Biochemist: One arginine stands out on this target: in the patch where our antibody Fv is posed, it is the only basic residue among five acidic ones. The target is a PqqD family protein from Bacillota.
Target sequence: MGEQASPLISKARNNMAKKQANFLDLVPKKISSVQWIVLDNGCIQIQIPRMSWLDKAVRLFARTPEVMKIDLDEYGSFIWKSIDGTKTTHELCEELNNAFGADIEPLYERFGAYVNILKNNNFIKI
Starting binder, heavy chain (HC) then light chain (LC): VH: QVQLVQSGAEVRKPGASVKVSCKASGDTFISNTVSWVRQAPGQGLEWMGGIDPNVEITNYAQAFQGRVTITANESTSTAYMELSSLRSEDTAIYYCARKAGPGQGLAYWGAGTLVTVSS VL: DIQMTQSPSTLSASIGDRVTITCRASEGINNFLAWYQQKPGKAPKLLIYKASNLQSGAPSRFSGSGSGTDFTLTISSLQPDDFATYYCQQGGKAPATFGGGTKLEIK

A model of the two together, with the target as the first chain:
Amino acid sequence: MGEQASPLISKARNNMAKKQANFLDLVPKKISSVQWIVLDNGCIQIQIPRMSWLDKAVRLFARTPEVMKIDLDEYGSFIWKSIDGTKTTHELCEELNNAFGADIEPLYERFGAYVNILKNNNFIKI
Amino acid sequence: QVQLVQSGAEVRKPGASVKVSCKASGDTFISNTVSWVRQAPGQGLEWMGGIDPNVEITNYAQAFQGRVTITANESTSTAYMELSSLRSEDTAIYYCARKAGPGQGLAYWGAGTLVTVSS
Amino acid sequence: DIQMTQSPSTLSASIGDRVTITCRASEGINNFLAWYQQKPGKAPKLLIYKASNLQSGAPSRFSGSGSGTDFTLTISSLQPDDFATYYCQQGGKAPATFGGGTKLEIK
């Protein structure tokens, strides 16, 4: 009994593999409208303008900042800087590991958590 | 400068648990991993584990797996280490420590909390 | 776990001596190595990080070298304040293990 899979099962398995993107092969991209700067400590600050018509009305009556500022920590900042639109999630994860060693362990759980923070806040698309 | 203020000395009987706190003062201290290191009398330093408070993900040394629980509260800038099923060999000074920046060693240390386990 | 073998365990030296302490990792750790000084009753103090970078505030007579598995801490001219216990710590792979320590004593 050589190959155990029927022709229909083998063909269905092959079609599923071709239709499903492997997470390790996905290429994250920064959302182009997101503004950001590099702080003096090397970390990234995301800047979100408060320029909706409602936000403008509130600013006229209160002294609120024009820009909401969100500081990324050292791990989020490293991942953000590494995203260039060409690197896979696998490559980004390896770069993170090479930069931080034991400090980023458990690697995949923490990498995934930081990527999810960026994705859920609409700073990147995958 | 960052300061790490630890809770006071504790005395426990074997089989009990102890929870040590580590409060960071100054700006953005919980933005980095907090590590716990212990030192038995006359012995060297032993890394127990750490927590990334921004994602609440822990990493424990195998020797303490199942007995140690490390948590953090970002709103109070406080990390906690709880050690259960205490033995006399757990008598030690317990330190919390934190990096100064990316890829650096543990630059900020608490003064330590003496935990004594005796019957 | 990566084992860190630190030698010697005790070292006697005189003021003005050049002192060398070594640390060997059981696996490659690139340059993820830190050196600490500890005096009795005090928390450890970071001296060197990433094998060779002097921590801010540490005296310039301290230097570190090495990569991979073999690392060295050097004190160029021993001072009275340097009599303490020294520990290395690897940061290449968790758990971030320490060496057994080197007690530096006055001769």
Which contacts matter at the start?

Structural biologist: The arginine is R110 on the target, with D73, E74, D103, E105 and E109 around it. In HC, D52 forms a salt bridge with R110, while V55 and I57 cover greasier ground nearby and K99 pairs with E74 and D103. In LC, F32 rests on A99, F100 and G101, and the 91-94 stretch runs along A102 and E105. Numbering is sequential along each chain. Every structure and every outcome here is a computer prediction; no assay has tested binding, so whether any design binds is unknown.

Biochemist: Then I'll start with HC V55->I + HC I57->A + LC K93->F. V55 contacts A113 and Y114, I57 covers P106, E109 and R110, and K93 only grazes A102 and E105. I'm worried this might wreck binding. Should I be?

Structural biologist: Yes, binding is predicted to worsen, by a large margin, so the starting design stays the best design so far. The model finds no placement I'd trust, so there are no new contacts to read. One plausible factor is that alanine is too small to replace isoleucine's greasy cover, but the three mutations can't be separated.

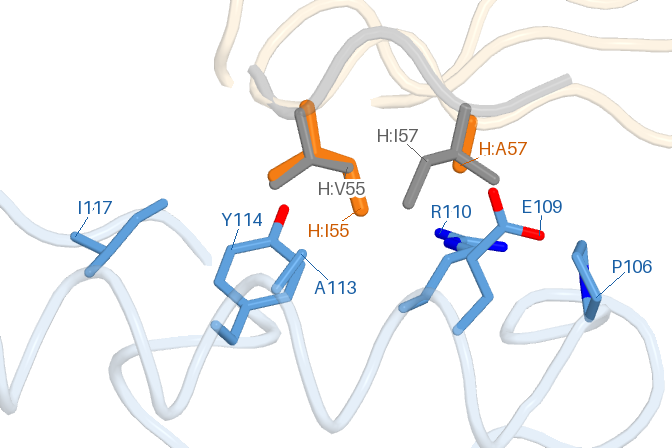
Close-up of HC I57->A and HC V55->I laid onto the earlier design's pose, with old side chains gray, new ones orange and target residues P106, E109, R110, A113, Y114 and I117 blue. Only one of the repeated predictions is pictured each time, with dashes for its possible hydrogen bonds; only those that persist from model to model count as bonds in the text.

Biochemist: Before I put LC K93->P + LC A94->F on the order sheet, tell me: does it hurt binding to the target? K93 has only marginal contact with A102 and E105. A94 touches E105 and hydrogen-bonds to it through its own backbone.

Structural biologist: Yes, predicted binding suffers, plainly though not drastically, and the pair is dropped. F94 still touches E105, but the backbone hydrogen bond is gone. HC N59 gains a side-chain hydrogen bond to E105's backbone, which apparently doesn't make up for it. My inference is that a bulky aromatic suits this spot poorly, though P93 may share the blame.

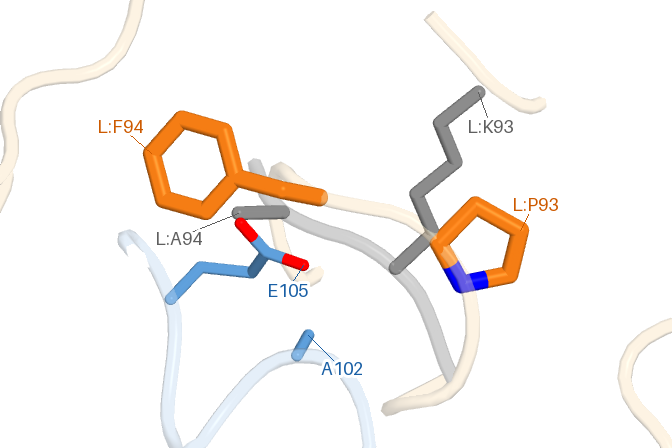
Close-up of LC A94->F and LC K93->P beside target residues A102 and E105.

Biochemist: Could you kindly advise me whether HC N32->L + HC D52->R weakens or strengthens the grip of this binder on the target? N32 leans on E74. D52 has the salt bridge with R110, a hydrogen bond to Y114, and a like charge, D73, close by.

Structural biologist: It weakens it, with a large predicted loss, so neither mutation is kept. No trustworthy pose comes out. The likely problem is charge: R52 would bring a second positive group towards R110 where a negative one had been.

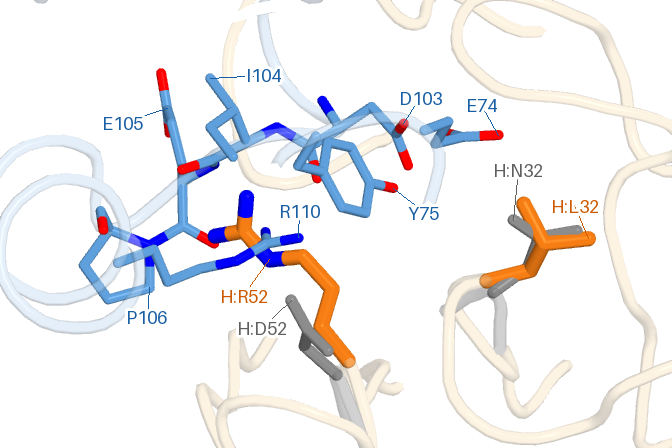
Close-up of HC D52->R and HC N32->L laid onto the earlier design's pose, with target residues E74, Y75, D103, I104, E105, P106 and R110.

Biochemist: What is the net effect on binding when the best design so far is altered to give the HC V55->P + LC G92->A + LC A94->H variant? V55 sits against A113 and Y114, G92 shares a backbone-to-backbone hydrogen bond with A102, and A94 holds E105.

Structural biologist: A large net loss in predicted binding, so the variant is set aside. The whole pose shifts. A92 keeps its backbone bond, and H94 even adds contacts with A102 and E105. But P55 has no steady contact, and D52 loses its packing on R110 and its hydrogen bond to Y114. The new light-chain contacts probably don't repay those heavy-chain losses.

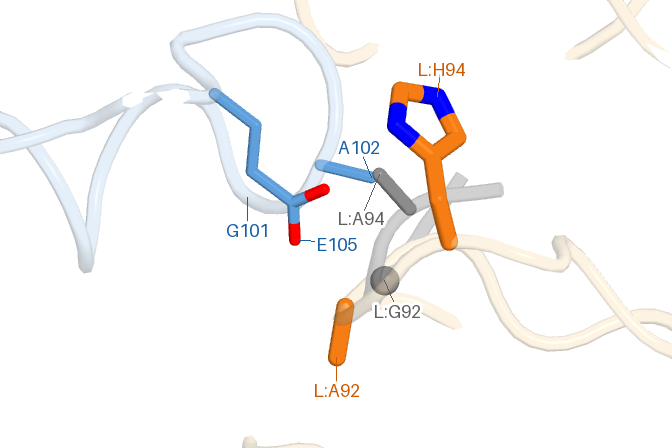
Close-up of LC A94->H and LC G92->A near target residues G101, A102 and E105.

Biochemist: I'm worried HC S31->R + HC D52->L might wreck binding. Should I be? S31 just reaches D73, and D52 is the partner of R110 and Y114.

Structural biologist: Yes, binding is predicted to worsen, again by a lot, and the best design so far is unchanged. The model offers no reliable placement for either new residue. Leucine has no charge to offer R110, which probably matters, though R31 arrived with it.

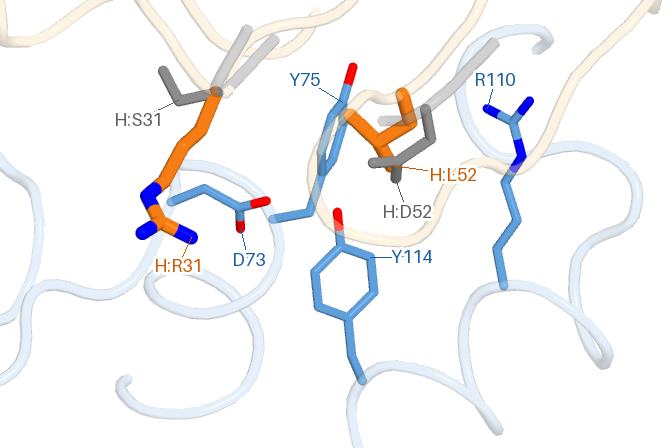
Close-up of HC D52->L and HC S31->R with target residues D73, Y75, R110 and Y114.

Biochemist: Before I put HC D52->Y + LC F32->R on the order sheet, tell me: does it hurt binding to the target? D52 again gives up its R110 and Y114 contacts, and F32 its packing on A99, F100 and G101.

Structural biologist: Yes, predicted binding suffers badly, and the variant goes no further. There is no dependable pose to interpret. Tyrosine is polar at its tip but uncharged, so the salt bridge to R110 can't form. Which mutation costs more is unresolved.

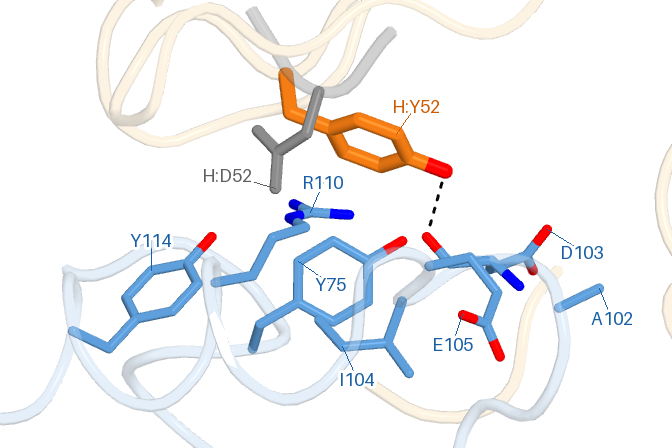
Close-up of HC D52->Y with target residues Y75, A102, D103, I104, E105, R110 and Y114.

Biochemist: Could you kindly advise me whether HC S31->Y + HC T33->N + HC I57->Q weakens or strengthens the grip of this binder on the target? S31 is at the edge of D73, T33 makes slight contact with Y75, D103 and R110, and I57 lies over P106, E109 and R110.

Structural biologist: It weakens it, by a large predicted margin, so all three are left out. The new side chains can't be placed with confidence. Glutamine is more polar than isoleucine and probably a poorer cover for P106, but this variant doesn't isolate that effect.

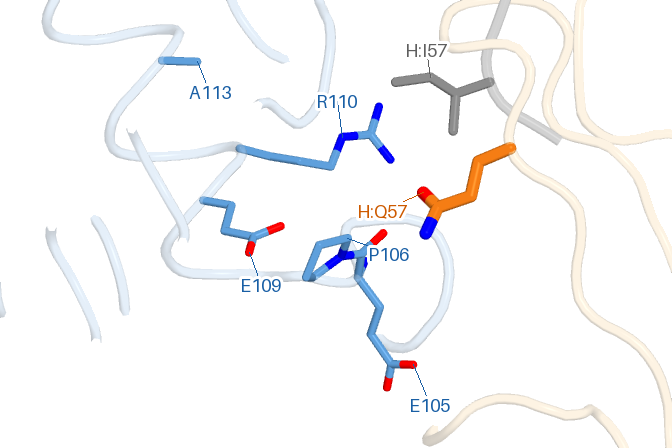
Close-up of HC I57->Q with target residues E105, P106, E109, R110 and A113.

Biochemist: What is the net effect on binding when the best design so far is altered to give the HC I30->V + HC G101->P variant? I30 has no steady contact with the target, and G101, in CDR-H3, only brushes E74.

Structural biologist: A net gain in predicted binding, so both mutations are carried forward. V30 still has no steady contact. P101 now packs on E74, while N59 lets go of E105. Proline's extra bulk over glycine may explain the new contact, and its rigidity may help too, but the gain belongs to the pair.

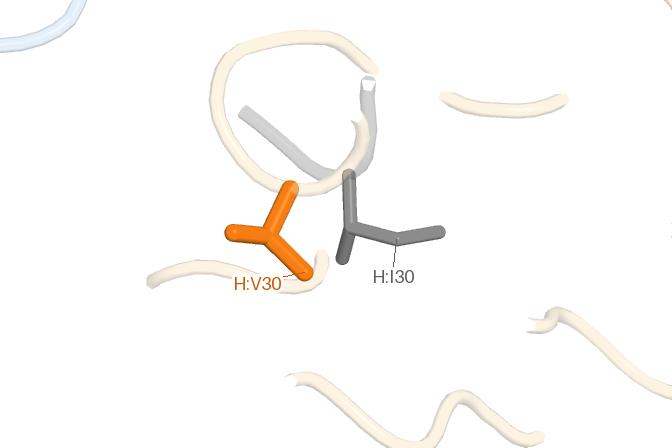
Close-up of HC I30->V, with no target residue near enough to be drawn.

Biochemist: I'm worried HC N32->R + LC F32->N + LC K93->V might wreck binding. Should I be? HC N32 now has only slight contact with E74, LC F32 packs on A99, F100 and G101, and K93 stays at the margin of A102 and E105.

Structural biologist: No, it seems to leave predicted binding alone, and the best design so far stays as it was. R32 and N32 make no steady contact, and V93 just reaches A102. Meanwhile V30 gains a backbone-to-backbone hydrogen bond with E74, and N59 returns to E105. Those gains may offset the lost aromatic packing.

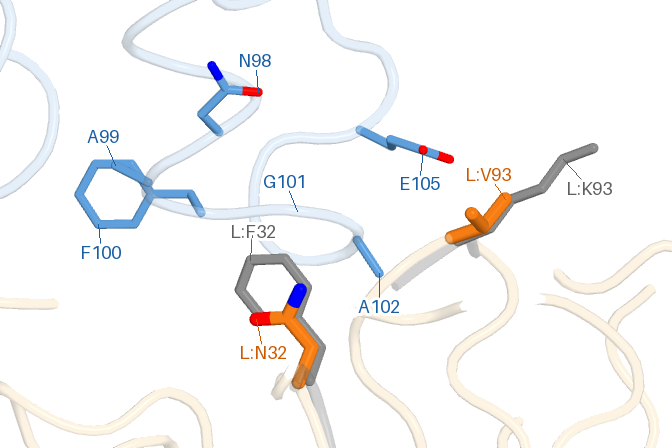
Close-up of LC F32->N and LC K93->V near target residues N98, A99, F100, G101, A102 and E105.

Biochemist: Before I put HC D52->Y + LC F32->T on the order sheet, tell me: does it hurt binding to the target? The old residues are the R110 partner and the aromatic ring over A99, F100 and G101.

Structural biologist: Yes, predicted binding suffers heavily, and the variant is dropped. Again there is no pose worth reading. Since the previous variant lost the F32 ring at no clear cost, the missing charge at position 52 is the likelier culprit, though that is only an inference.

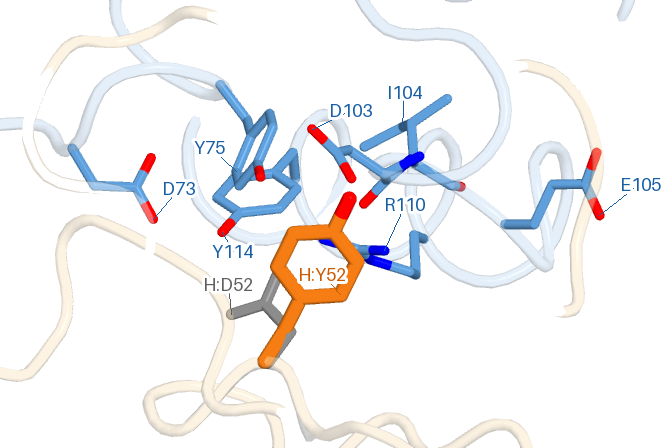
Close-up of HC D52->Y laid onto the earlier design's pose, with target residues D73, Y75, D103, I104, E105, R110 and Y114.

Biochemist: Could you kindly advise me whether HC Q104->G + LC A94->S weakens or strengthens the grip of this binder on the target? Q104 skims A99, F100 and D103, while A94 touches E105 and hydrogen-bonds to it through its backbone.

Structural biologist: Neither; the predicted grip is essentially unchanged, and the variant isn't adopted. G104 loses its slight contact, but S94 keeps the backbone hydrogen bond. LC K50 also gains a side-chain hydrogen bond to A99's backbone. Serine is nearly as small as alanine, which probably lets that stretch stay put.

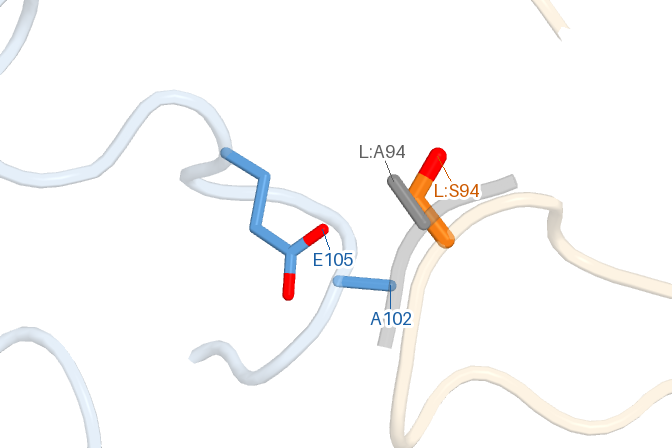
Close-up of LC A94->S with target residues A102 and E105.

Biochemist: What is the net effect on binding when the best design so far is altered to give the HC F29->S + HC Q104->S + LC G92->N variant? F29 has no steady contact, Q104 skims A99, F100 and D103, and G92 has its backbone bond with A102.

Structural biologist: A net gain in predicted binding, so all three are carried forward. S29 now lightly meets N41 and D73, S104 touches nothing steadily, and N92 keeps the backbone bond. Elsewhere, V30 pairs with E74 through the backbone, N59 packs on E105 and K99 hydrogen-bonds to Y75. Those extra contacts fit the gain, but can't be assigned to any one mutation.

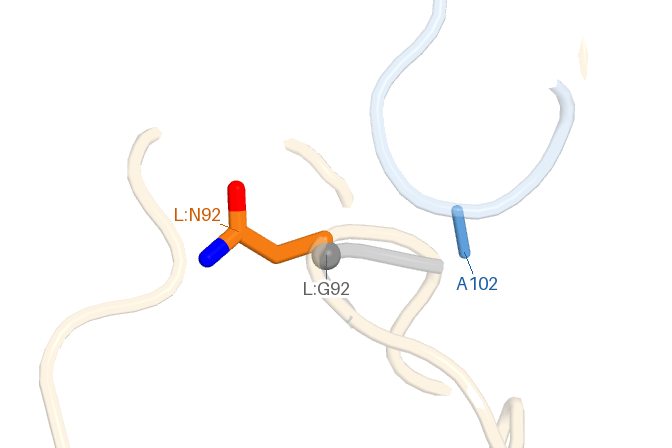
Close-up of LC G92->N beside target residue A102.

Biochemist: I'm worried HC N54->D + HC V55->T might wreck binding. Should I be? N54 hydrogen-bonds to D73, and V55 packs on A113 and Y114.

Structural biologist: Yes, binding is predicted to worsen greatly, so both are rejected. T55 keeps its two neighbors, but D54 now sets a negative charge near D73. S31 and V30 lose their hydrogen bonds with E74, and K99 loses the one to Y75. Charge repulsion at D73 is a reasonable suspect.

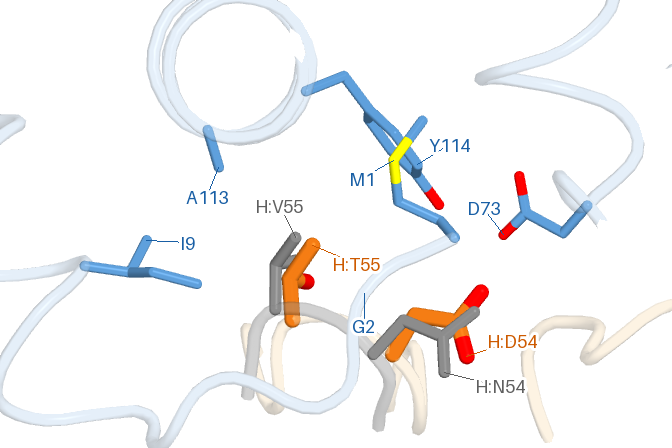
Close-up of HC V55->T and HC N54->D, with the old binder laid onto the new pose and target residues M1, G2, I9, D73, A113 and Y114.

Biochemist: Before I put HC D52->E + HC P101->Y + LC K93->R on the order sheet, tell me: does it hurt binding to the target? D52 is bonded to R110 and Y114, P101 packs on E74, and K93 has its usual faint contact with A102 and E105.

Structural biologist: Yes, predicted binding suffers severely, and nothing is carried forward. The model gives no reliable pose. E52 keeps the negative charge, so charge alone can't explain this one. Glutamate's greater length may not fit, or the other mutations may be responsible.

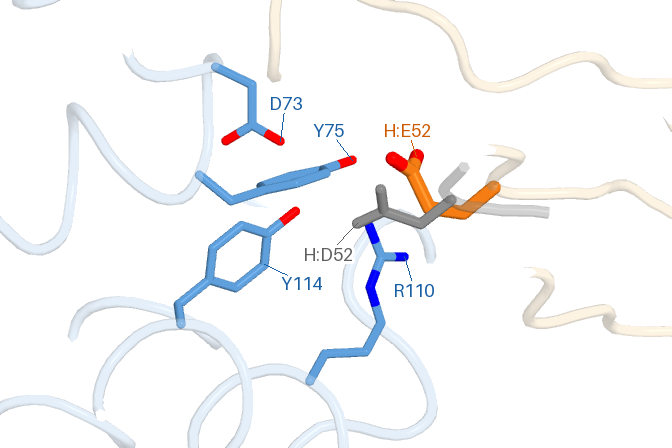
Close-up of HC D52->E with target residues D73, Y75, R110 and Y114.

Biochemist: Could you kindly advise me whether HC V30->A + HC N59->D weakens or strengthens the grip of this binder on the target? V30 now packs on N41 and C43 and has its backbone bond with E74. N59 packs on E105 and P106.

Structural biologist: Neither; the predicted grip is essentially unchanged, and the best design so far stands. A30 keeps the backbone bond but loses the side-chain packing. D59 stays on E105 and P106 despite the like charge at E105. K50 again gains a hydrogen bond to A99's backbone, which may offset those costs.

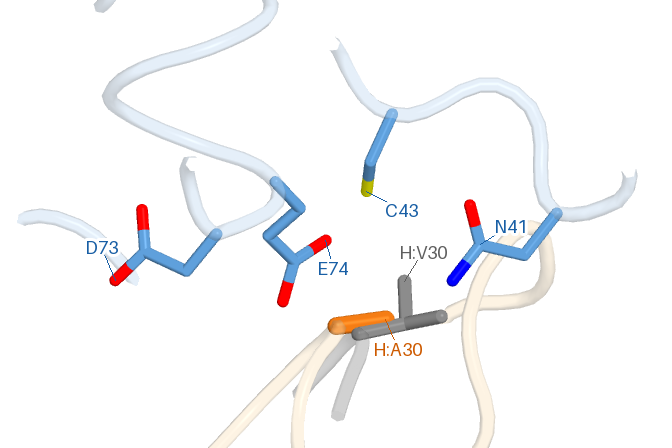
Close-up of HC V30->A with target residues N41, C43, D73 and E74.

Biochemist: What is the net effect on binding when the best design so far is altered to give the HC S29->P + HC V30->F + HC P101->L variant? S29 lightly meets N41 and D73, V30 packs on N41 and C43 and bonds with E74, and P101 packs on E74.

Structural biologist: A large net loss in predicted binding, so the variant is discarded. F30 keeps N41 but loses C43 and the backbone bond, while P29 and L101 have no steady contact. K99 also loses its salt bridge with E74 and its hydrogen bond to Y75. F30's bulk may disturb this edge, but the three mutations can't be told apart.

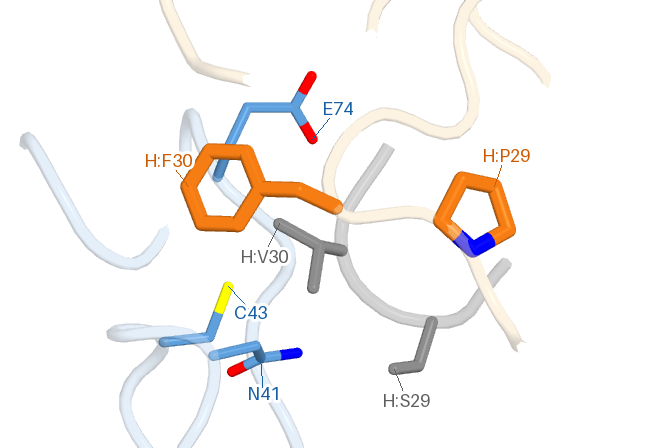
Close-up of HC V30->F and HC S29->P with target residues N41, C43 and E74.

Biochemist: That was the last variant. Which design comes out on top?

Structural biologist: The one carrying HC F29->S, I30->V, G101->P and Q104->S, plus LC G92->N. It is predicted to be far better than the start.
Final design, HC then LC: VH: QVQLVQSGAEVRKPGASVKVSCKASGDTSVSNTVSWVRQAPGQGLEWMGGIDPNVEITNYAQAFQGRVTITANESTSTAYMELSSLRSEDTAIYYCARKAPPGSGLAYWGAGTLVTVSS VL: DIQMTQSPSTLSASIGDRVTITCRASEGINNFLAWYQQKPGKAPKLLIYKASNLQSGAPSRFSGSGSGTDFTLTISSLQPDDFATYYCQQGNKAPATFGGGTKLEIK

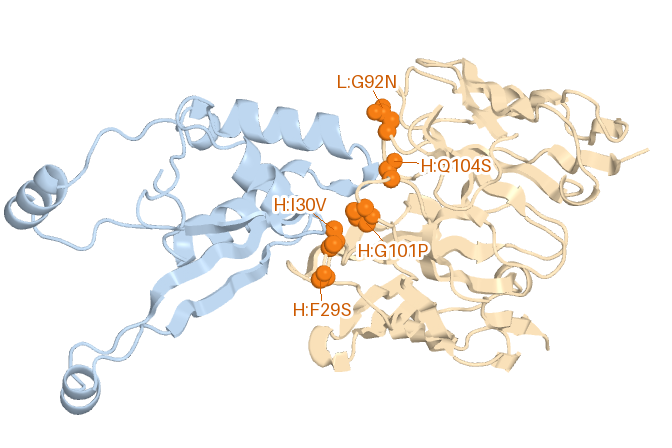
The whole final complex, with the target pale blue, the binder pale orange and the side chains that differ from the start shown as orange spheres.

Biochemist: So what does this target want from a binder?

Structural biologist: The predictions favor an aspartate at HC 52, facing R110 and Y114. Arginine, leucine, tyrosine and even glutamate all appear in variants with large losses, though always alongside other mutations. Next to it, they favor keeping V55 against A113 and Y114, and a greasy I57 over P106, E109 and R110. No replacement at either position came through well, but none was tried alone.

Around the acidic residues, K99 supplies the positive charge for E74 and D103, though it was never varied. Keep N54 neutral near D73, since an added acid there came with a large loss. That isn't a blanket rule: D59 near E105 was tolerated. At HC 30, valine or alanine looks acceptable and phenylalanine doubtful. P101 suits E74 better than the tyrosine or leucine variants suggest, with the same caveat about companions.

On LC, keep residue 94 small: serine was neutral, while the phenylalanine and histidine variants lost ground. Preserve the backbone pairing of 91 and 92 with A102; asparagine at 92 is compatible with it. F32 covers A99, F100 and G101, yet a variant without that ring held level, so treat it as useful rather than proven essential. Above all, avoid trading the aspartate opposite R110 for contacts elsewhere.